# Nanobody mutations against a DUF5655 domain-containing protein

The target was a bacterial DUF5655 domain-containing protein: MNNPNVDEFLSSLKTFLKNYLTQYKIDFLIKTPKSLKANIHLNEKFFIAVRYNARNGRMDFSLIQDNKRIFGYDNLKEWHYHPYKNPSEHISCDKPSTDKILYEIKKVFEAAK

The starting nanobody, numbered sequentially along its chain, was: EVQLVESGGGLVQAGGSLRLSCAASGFTVSDYFMYWYRQAPGKQRVVVASIQFSGVKGYSNSVKGRFTISRDNAKNTVYLQMNSLKPEDTAVYYCARNSLRRLGTIDHWGQGTQVTVSS

This is the structural model for those sequences.
Amino acid sequence: MNNPNVDEFLSSLKTFLKNYLTQYKIDFLIKTPKSLKANIHLNEKFFIAVRYNARNGRMDFSLIQDNKRIFGYDNLKEWHYHPYKNPSEHISCDKPSTDKILYEIKKVFEAAK
Amino acid sequence: EVQLVESGGGLVQAGGSLRLSCAASGFTVSDYFMYWYRQAPGKQRVVVASIQFSGVKGYSNSVKGRFTISRDNAKNTVYLQMNSLKPEDTAVYYCARNSLRRLGTIDHWGQGTQVTVSS
């Protein structure tokens, strides 16, 4: 009804991961009913950092290459994506579904690897 | 050869609408983040709108709610529908392609199309 709990969020996330990625390994850093920190390893150089807080609905999806974020989405204040060119030029986006987020991350990963 | 060709600019009264087109060649628009920028007289180019691989769209605060970016993959063309135009929207509008190697960096620009909004 409101924010899904972590198990519900994770179940949905895994479904989309299987749709877009052939191989991945999920490392859970924090997993409670209300809080998730997970790294989804795509290969030795790339992982997706997923952060979810069920209490307030905060989400962060970041594609990390060699310990540097190269792309991602979060909803701090409002939905937006990274990167953007100039901090003074604020670009927000409509709330993307997790499906669209993972599709975009897949496309960036394929271009960068 | 990568080319971006803007069209659809012109003179319009405040409150009016225009639709800009960016015809792309030498690459597939859905394989890149595509942007519209604008440059007002005496000012720097600033981002107006963006469209990502899956169609996720972004807008600057100054145009949110009035402008809509879209694309037609069959025509390899990106559009900017501009509604409720204001004199402060007067600028040269540029289509731009984001570099896949370094997101946030534009690697190709169109020639620009002039939009003039009179009061």

Nothing was measured in a lab: every structure and outcome here was a computed prediction.

## Round 1: F to Y at position 33, V to W at 56, G to Q at 104

In the starting binder, F33 in CDR1 rested on target F71, V56 in CDR2 lay against target C93 and K100, and G104 in CDR3 grazed target P83 and K85.

Together, the mutations made the binder less sticky in the prediction and were dropped. The variant could not be placed reliably on the target. Tryptophan may have been too bulky for the valine's site, but its effect was not isolated.

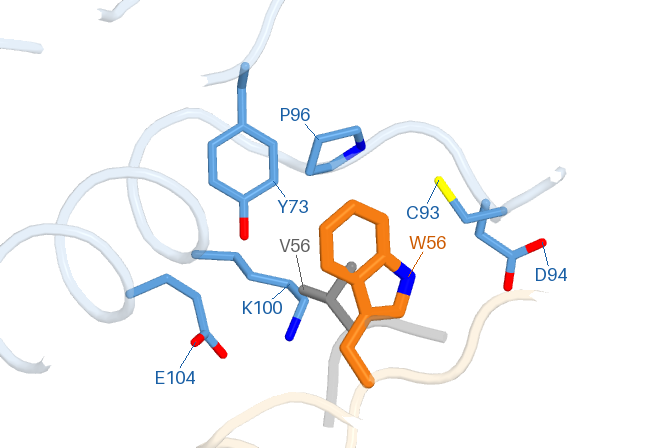
V to W at position 56 near target C93, P96 and K100, with the old side chain gray, the new one orange and target residues blue. The close-ups each come from a single predicted structure, whose polar contacts are dashed; the text counts only contacts that most of the models share.

## Round 2: L to W at position 100

Binder L100, in CDR3, sat against target A111.

It seemed that tryptophan here was unfavorable to predicted binding, so leucine stayed. No dependable model of the complex emerged. Alanine offers only a methyl group to lean on, and a large, rigid ring probably fitted there less easily than leucine.

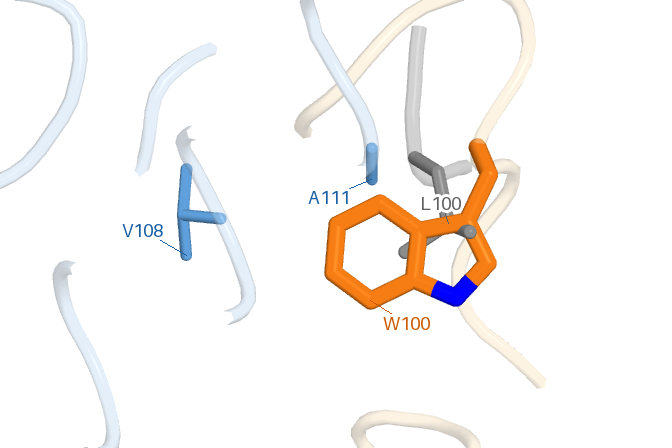
L to W at position 100, with target V108 and A111.

## Round 3: Y to L at position 35, S to N at 50, G to E at 104

Binder Y35 in CDR1 brushed target Y81, to which binder S50 in CDR2 made a hydrogen bond. Binder G104 lightly touched target P83 and K85.

When these mutations were introduced, predicted binding was left essentially unchanged, and the starting sequence remained the working design. L35 still only brushed target Y81, N50 kept the hydrogen bond and added packing, and E104 settled against target P83 and K85. More contact did not amount to a better design.

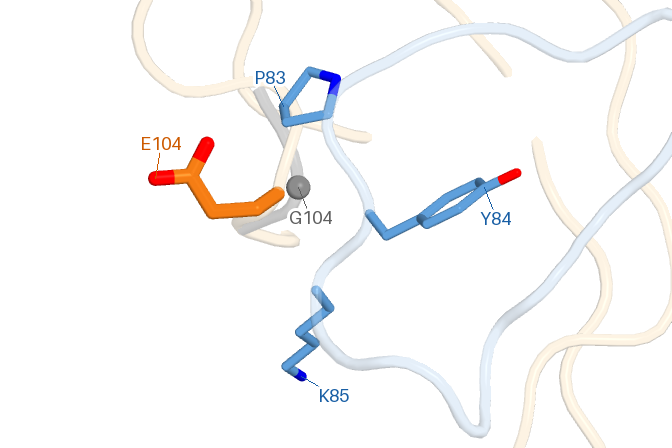
G to E at position 104, with target P83, Y84 and K85.

## Round 4: S to E at position 50, F to L at 53, Y to D at 59

All three sites lay in CDR2. S50 hydrogen-bonded to target Y81, F53 leaned on target E104 and K107 while its backbone bonded to that glutamate, and Y59 paired backbones with target S92.

The combination rendered the modelled binder less sticky and was set aside. Its position on the target was uncertain. One possible cause was the added negative charge, particularly at binder position 59, near the target's acidic D94.

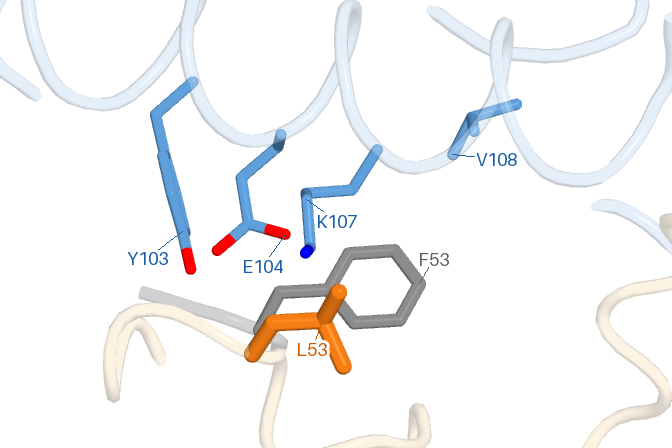
F to L at position 53, with target Y103, E104, K107 and V108.

## Round 5: Y to R at position 59

Binder Y59 held the target's strand through a hydrogen bond between its backbone and that of target S92.

Arginine appeared favorable to predicted binding and entered the working design. R59 kept the backbone bond and added a salt bridge to target D94. Nearby, binder K57 gained a backbone pairing with the same aspartate, and binder S54 met target K100. The charge pair likely helped seat this stretch of CDR2.

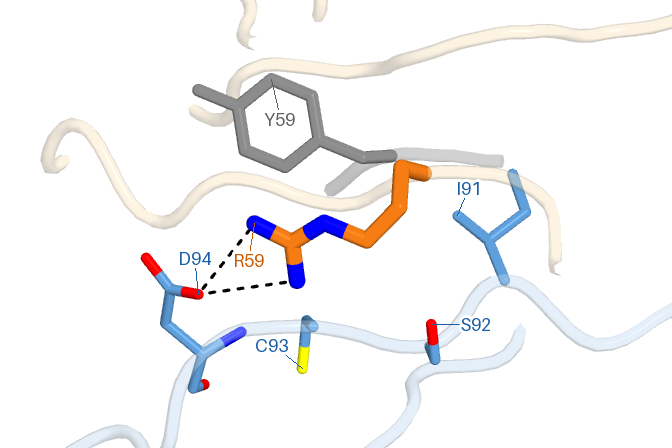
Y to R at position 59, with target S92 and D94.

## Round 6: R to K at position 59

Binder R59 now engaged both the backbone of target S92 and the charge of target D94.

When lysine took its place, computed binding was weakened, and arginine was retained. K59 still bonded to target S92 but made no salt bridge. Positive charge alone was apparently insufficient, perhaps because arginine's longer reach and broad guanidinium group met the aspartate more easily.

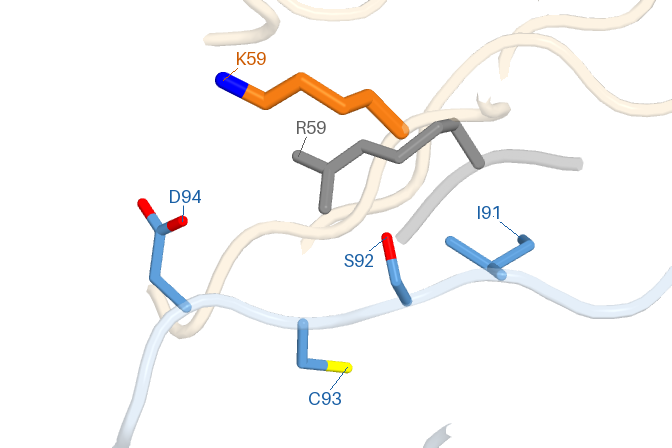
R to K at position 59, with target S92 and D94.

## Round 7: S to Q at position 50

Binder S50 made a hydrogen bond to Y81, on a target strand.

Glutamine left the binder about as sticky as before in the prediction and was not kept. Q50 only skimmed target Y81 and I91, and binder Q52 stopped packing on that tyrosine. Since the serine's hydrogen bond disappeared at no evident cost, it probably contributed little.

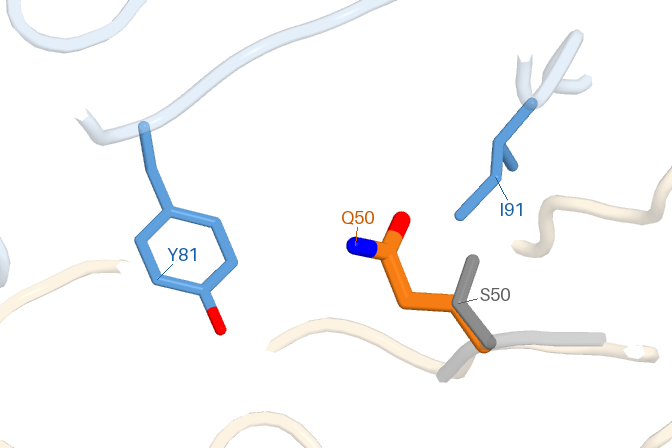
S to Q at position 50, with target Y81 and I91.

## Round 8: Y to I at position 35, S to G at 50, L to P at 103

In the working design, Y35 and S50 both hydrogen-bonded to target Y81, while L103 in CDR3 lay on target F71 and V108.

The set seemed favorable to modelled binding, and all three mutations were carried forward. Both hydrogen bonds vanished: I35 had no consistent partner, and G50 scarcely reached target Y81. P103 rested on target I70 and P83. Binder Q52 gained contact with target F71 as binder F33 lost it, and binder V56 reached target P96. Proline may have stiffened CDR3 while the smaller residues made room, but no single mutation could be credited.

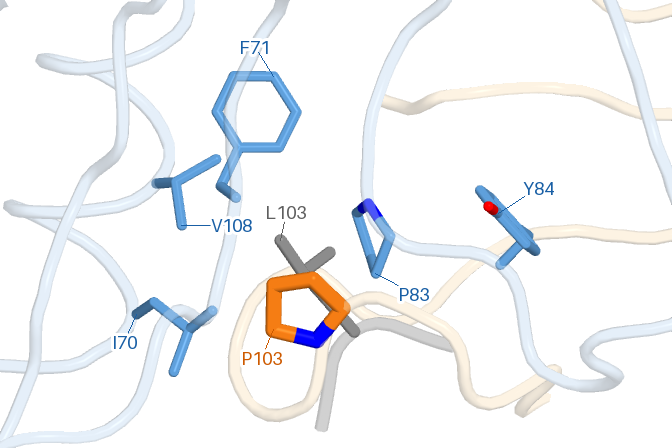
L to P at position 103, with target I70, F71, P83 and V108.

## Round 9: G to K at position 58

Binder G58, in CDR2, made glancing contact with target Y81, I91, S92 and C93.

When lysine was introduced, predicted binding was greatly weakened, so glycine stayed. No trustworthy bound arrangement was found. Position 58 lay between two binder residues that paired backbones with the target, so there was probably no room for a long side chain.

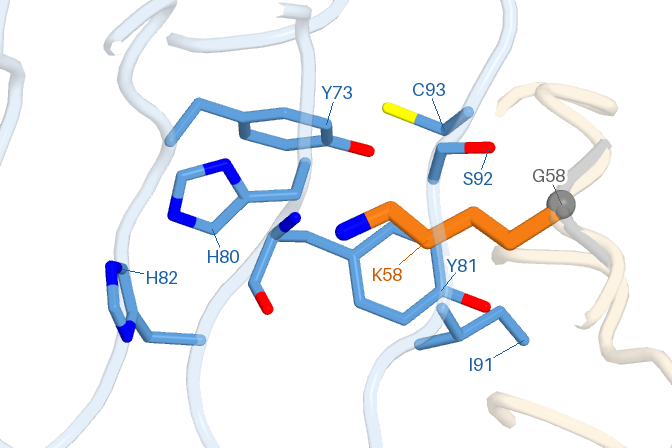
G to K at position 58, laid onto the earlier design's pose, with target Y81, I91, S92 and C93.

## Round 10: F to I at position 53

Binder F53 lay along a target helix, touching its E104, K107 and V108.

Isoleucine rendered the binder far stickier in the prediction and joined the working design. I53 nestled against target Y103 and K107. Binder F33 traded target Y81 for F71 and V108, and the backbone of framework V47 bonded to target N86. Losses included a salt bridge between binder D31 and target K107. The compact, branched side chain may have let the surrounding interface fit better.

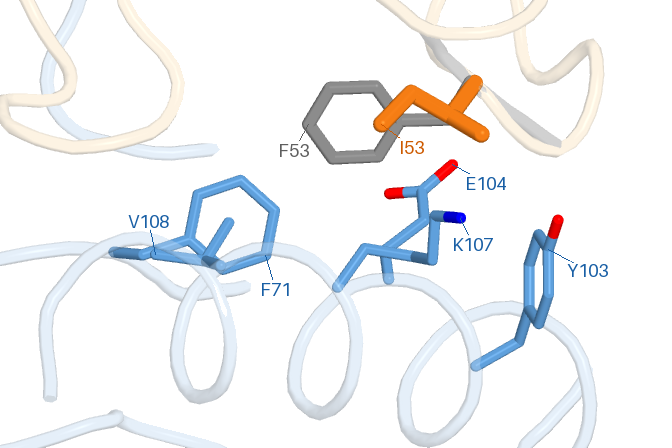
F to I at position 53, with target Y103, E104, K107 and V108.

## Round 11: S to R at position 54, K to Y at 57, R to Y at 101

Binder S54 touched target K100 and bonded to target E104 through both backbone and side chain. Binder K57 paired backbones with target D94, and R101 in CDR3 rested on target A111.

These mutations appeared highly unfavorable to computed binding and were discarded. The complex was too uncertain for its contacts to be read. Replacing the small serine with arginine could have crowded the target helix, although the other mutations may also have mattered.

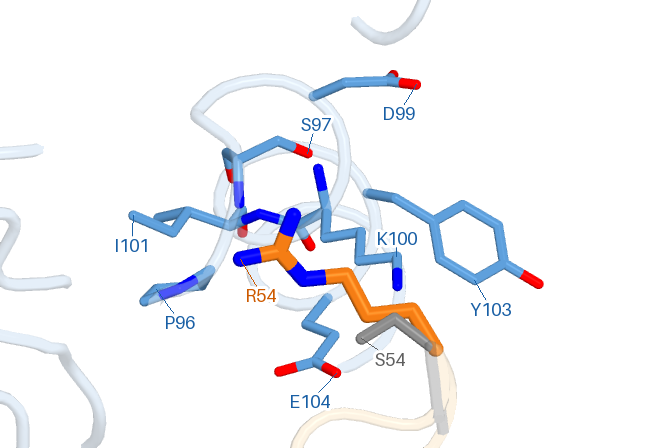
S to R at position 54, laid onto the earlier design's pose, with target K100, Y103 and E104.

## Round 12: R to Y at position 59, N to E at 98, P to L at 103

Binder R59 held target S92 and D94. In CDR3, N98 packed against and hydrogen-bonded to target Y84, and P103 touched target P83 and V108.

With these mutations in place, predicted binding fell sharply, and the working design stood. The variant had no reliable placement. Tyrosine could not supply the salt bridge, which plausibly explained part of the loss, but the CDR3 mutations could not be judged separately.

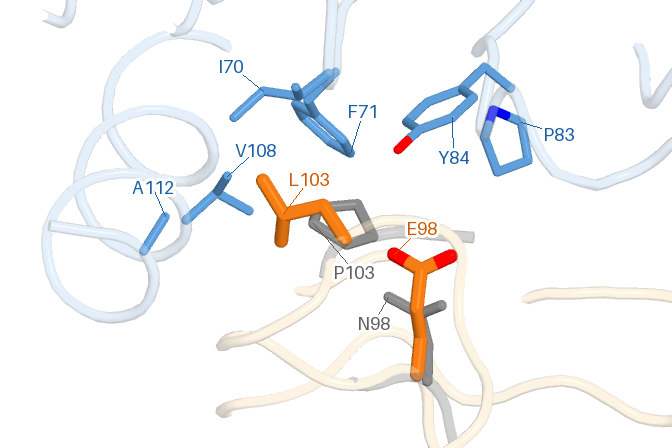
P to L at position 103 and N to E at position 98, with target F71, P83, Y84 and V108.

## Round 13: V to T at position 56, K to T at 57, P to L at 103

Binder V56 was tucked among target Y73, C93, P96 and K100. Its neighbor K57 paired backbones with target D94, and binder P103 met target P83 and V108.

The trio made the modelled binder much less sticky and was not adopted. T56 retained only target C93, T57 preserved the backbone bond, and L103 touched target F71 and V108. Threonine resembles valine in shape but swaps a methyl for a hydroxyl, which may have suited this largely nonpolar pocket poorly. That effect was not tested alone.

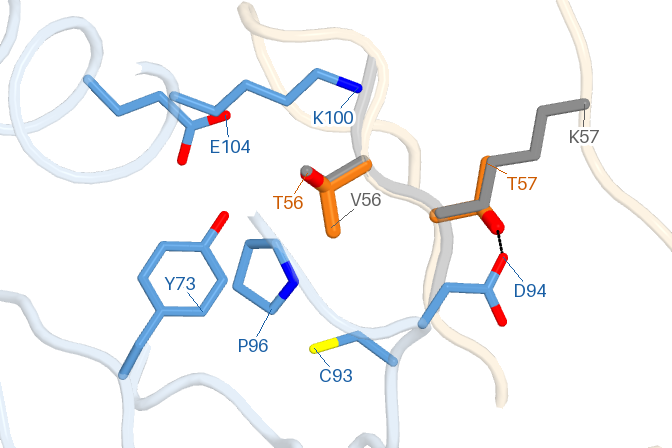
V to T at position 56 and K to T at position 57, with target Y73, C93, D94, P96 and K100.

## Round 14: S to L at position 54

Binder S54 sat against target K100 and E104, bonding to the glutamate through its hydroxyl and its backbone.

Leucine seemed strongly unfavorable to predicted binding, and serine was kept. L54 packed against target K100 and Y103 and retained the backbone bond, but the side-chain bond was gone. Binder Q52 also lost its bond to target E104. Hydrophobic contact apparently could not replace the polar partners of this carboxylate.

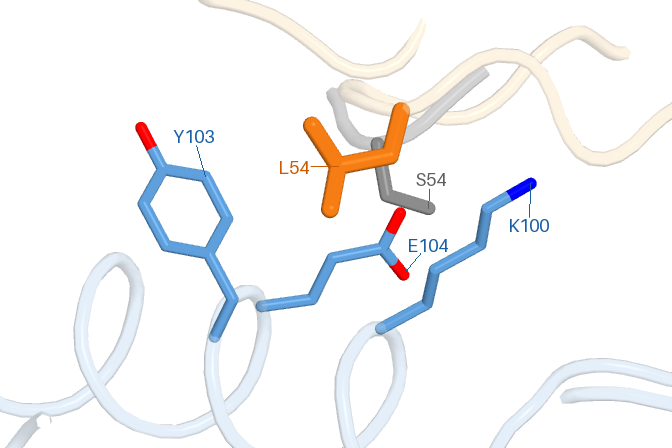
S to L at position 54, with target K100, Y103 and E104.

## Round 15: Q to S at position 52, R to Y at 59, P to L at 103

Binder Q52, in CDR2, hydrogen-bonded to target Y73 and E104 and leaned on target Y81. Binder R59 held target S92 and D94, and binder P103 rested on target P83 and V108.

When all three were replaced, computed binding was greatly weakened, and the variant was dropped. S52 reached only target E104, and Y59 kept target S92 but lacked the salt bridge. L103 added contact with target F71, which presumably could not offset the missing polar interactions.

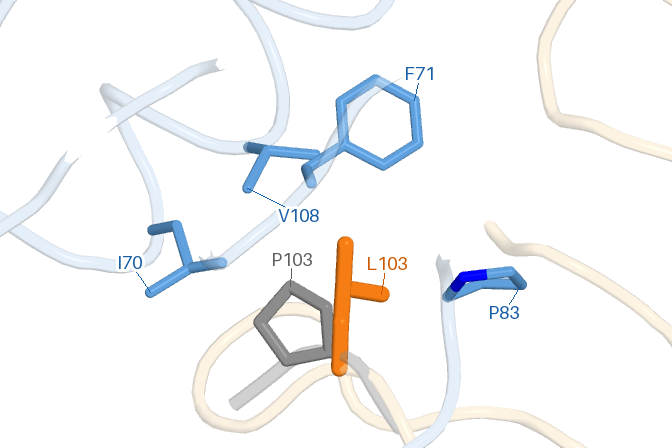
P to L at position 103, with target F71, P83 and V108.

## Round 16: G to M at position 104

Binder G104 just brushed P83 and Y84 in a target loop.

Methionine rendered the binder far less sticky in the prediction, so glycine remained. M104 packed on target P83, Y84 and K85, but binder V47 and Q52 lost their hydrogen bonds to target N86 and E104, respectively. The side chain may have nudged the binder out of position. Glutamate had been tolerated here in round 3 alongside other mutations, so the cost probably depended on the residue and its surroundings.

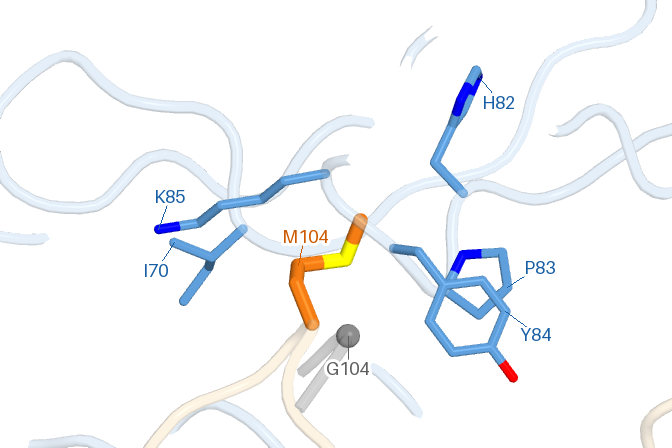
G to M at position 104, with target P83, Y84 and K85.

## The best design and what the predictions favor

The best design came from round 10 and was predicted to bind far better than the start, with a confidently modelled interface. It carried I35, G50, I53, R59 and P103.

Its sequence was: EVQLVESGGGLVQAGGSLRLSCAASGFTVSDYFMIWYRQAPGKQRVVVAGIQISGVKGRSNSVKGRFTISRDNAKNTVYLQMNSLKPEDTAVYYCARNSLRRPGTIDHWGQGTQVTVSS

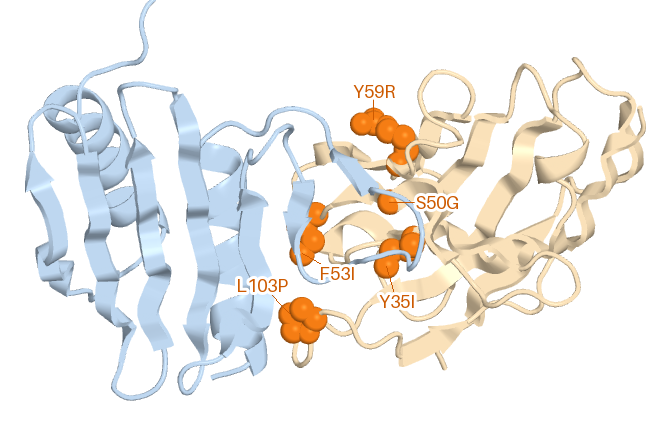
The whole final complex, with the target pale blue, the binder pale orange and the side chains that differ from the start as orange spheres.

The predictions favor an interface centered on CDR2. Single mutations give the clearest support for compact, hydrophobic I53 against target Y103 and K107, small, polar S54 at target E104, glycine at 58, and R59 reaching target D94. Combined mutations suggest, less firmly, keeping Q52 long enough to span target Y73 and E104, and V56 nonpolar beside target C93 and P96. The backbones of binder positions 57, 59 and 61 pair with target D94, S92 and H90.

Around that core, the favored binder sets F33 on target F71 and V108, N98 on target Y84, L100 on target A111 and P103 on target P83. Its framework adds hydrogen bonds to target N86 and E89 and a salt bridge to target E78. Binder position 50 appears tolerant of several uncharged residues. The predictions argue against leucine at binder position 54, lysine at 58 or 59, tryptophan at 100 and methionine at 104, even where the new side chain adds contacts of its own.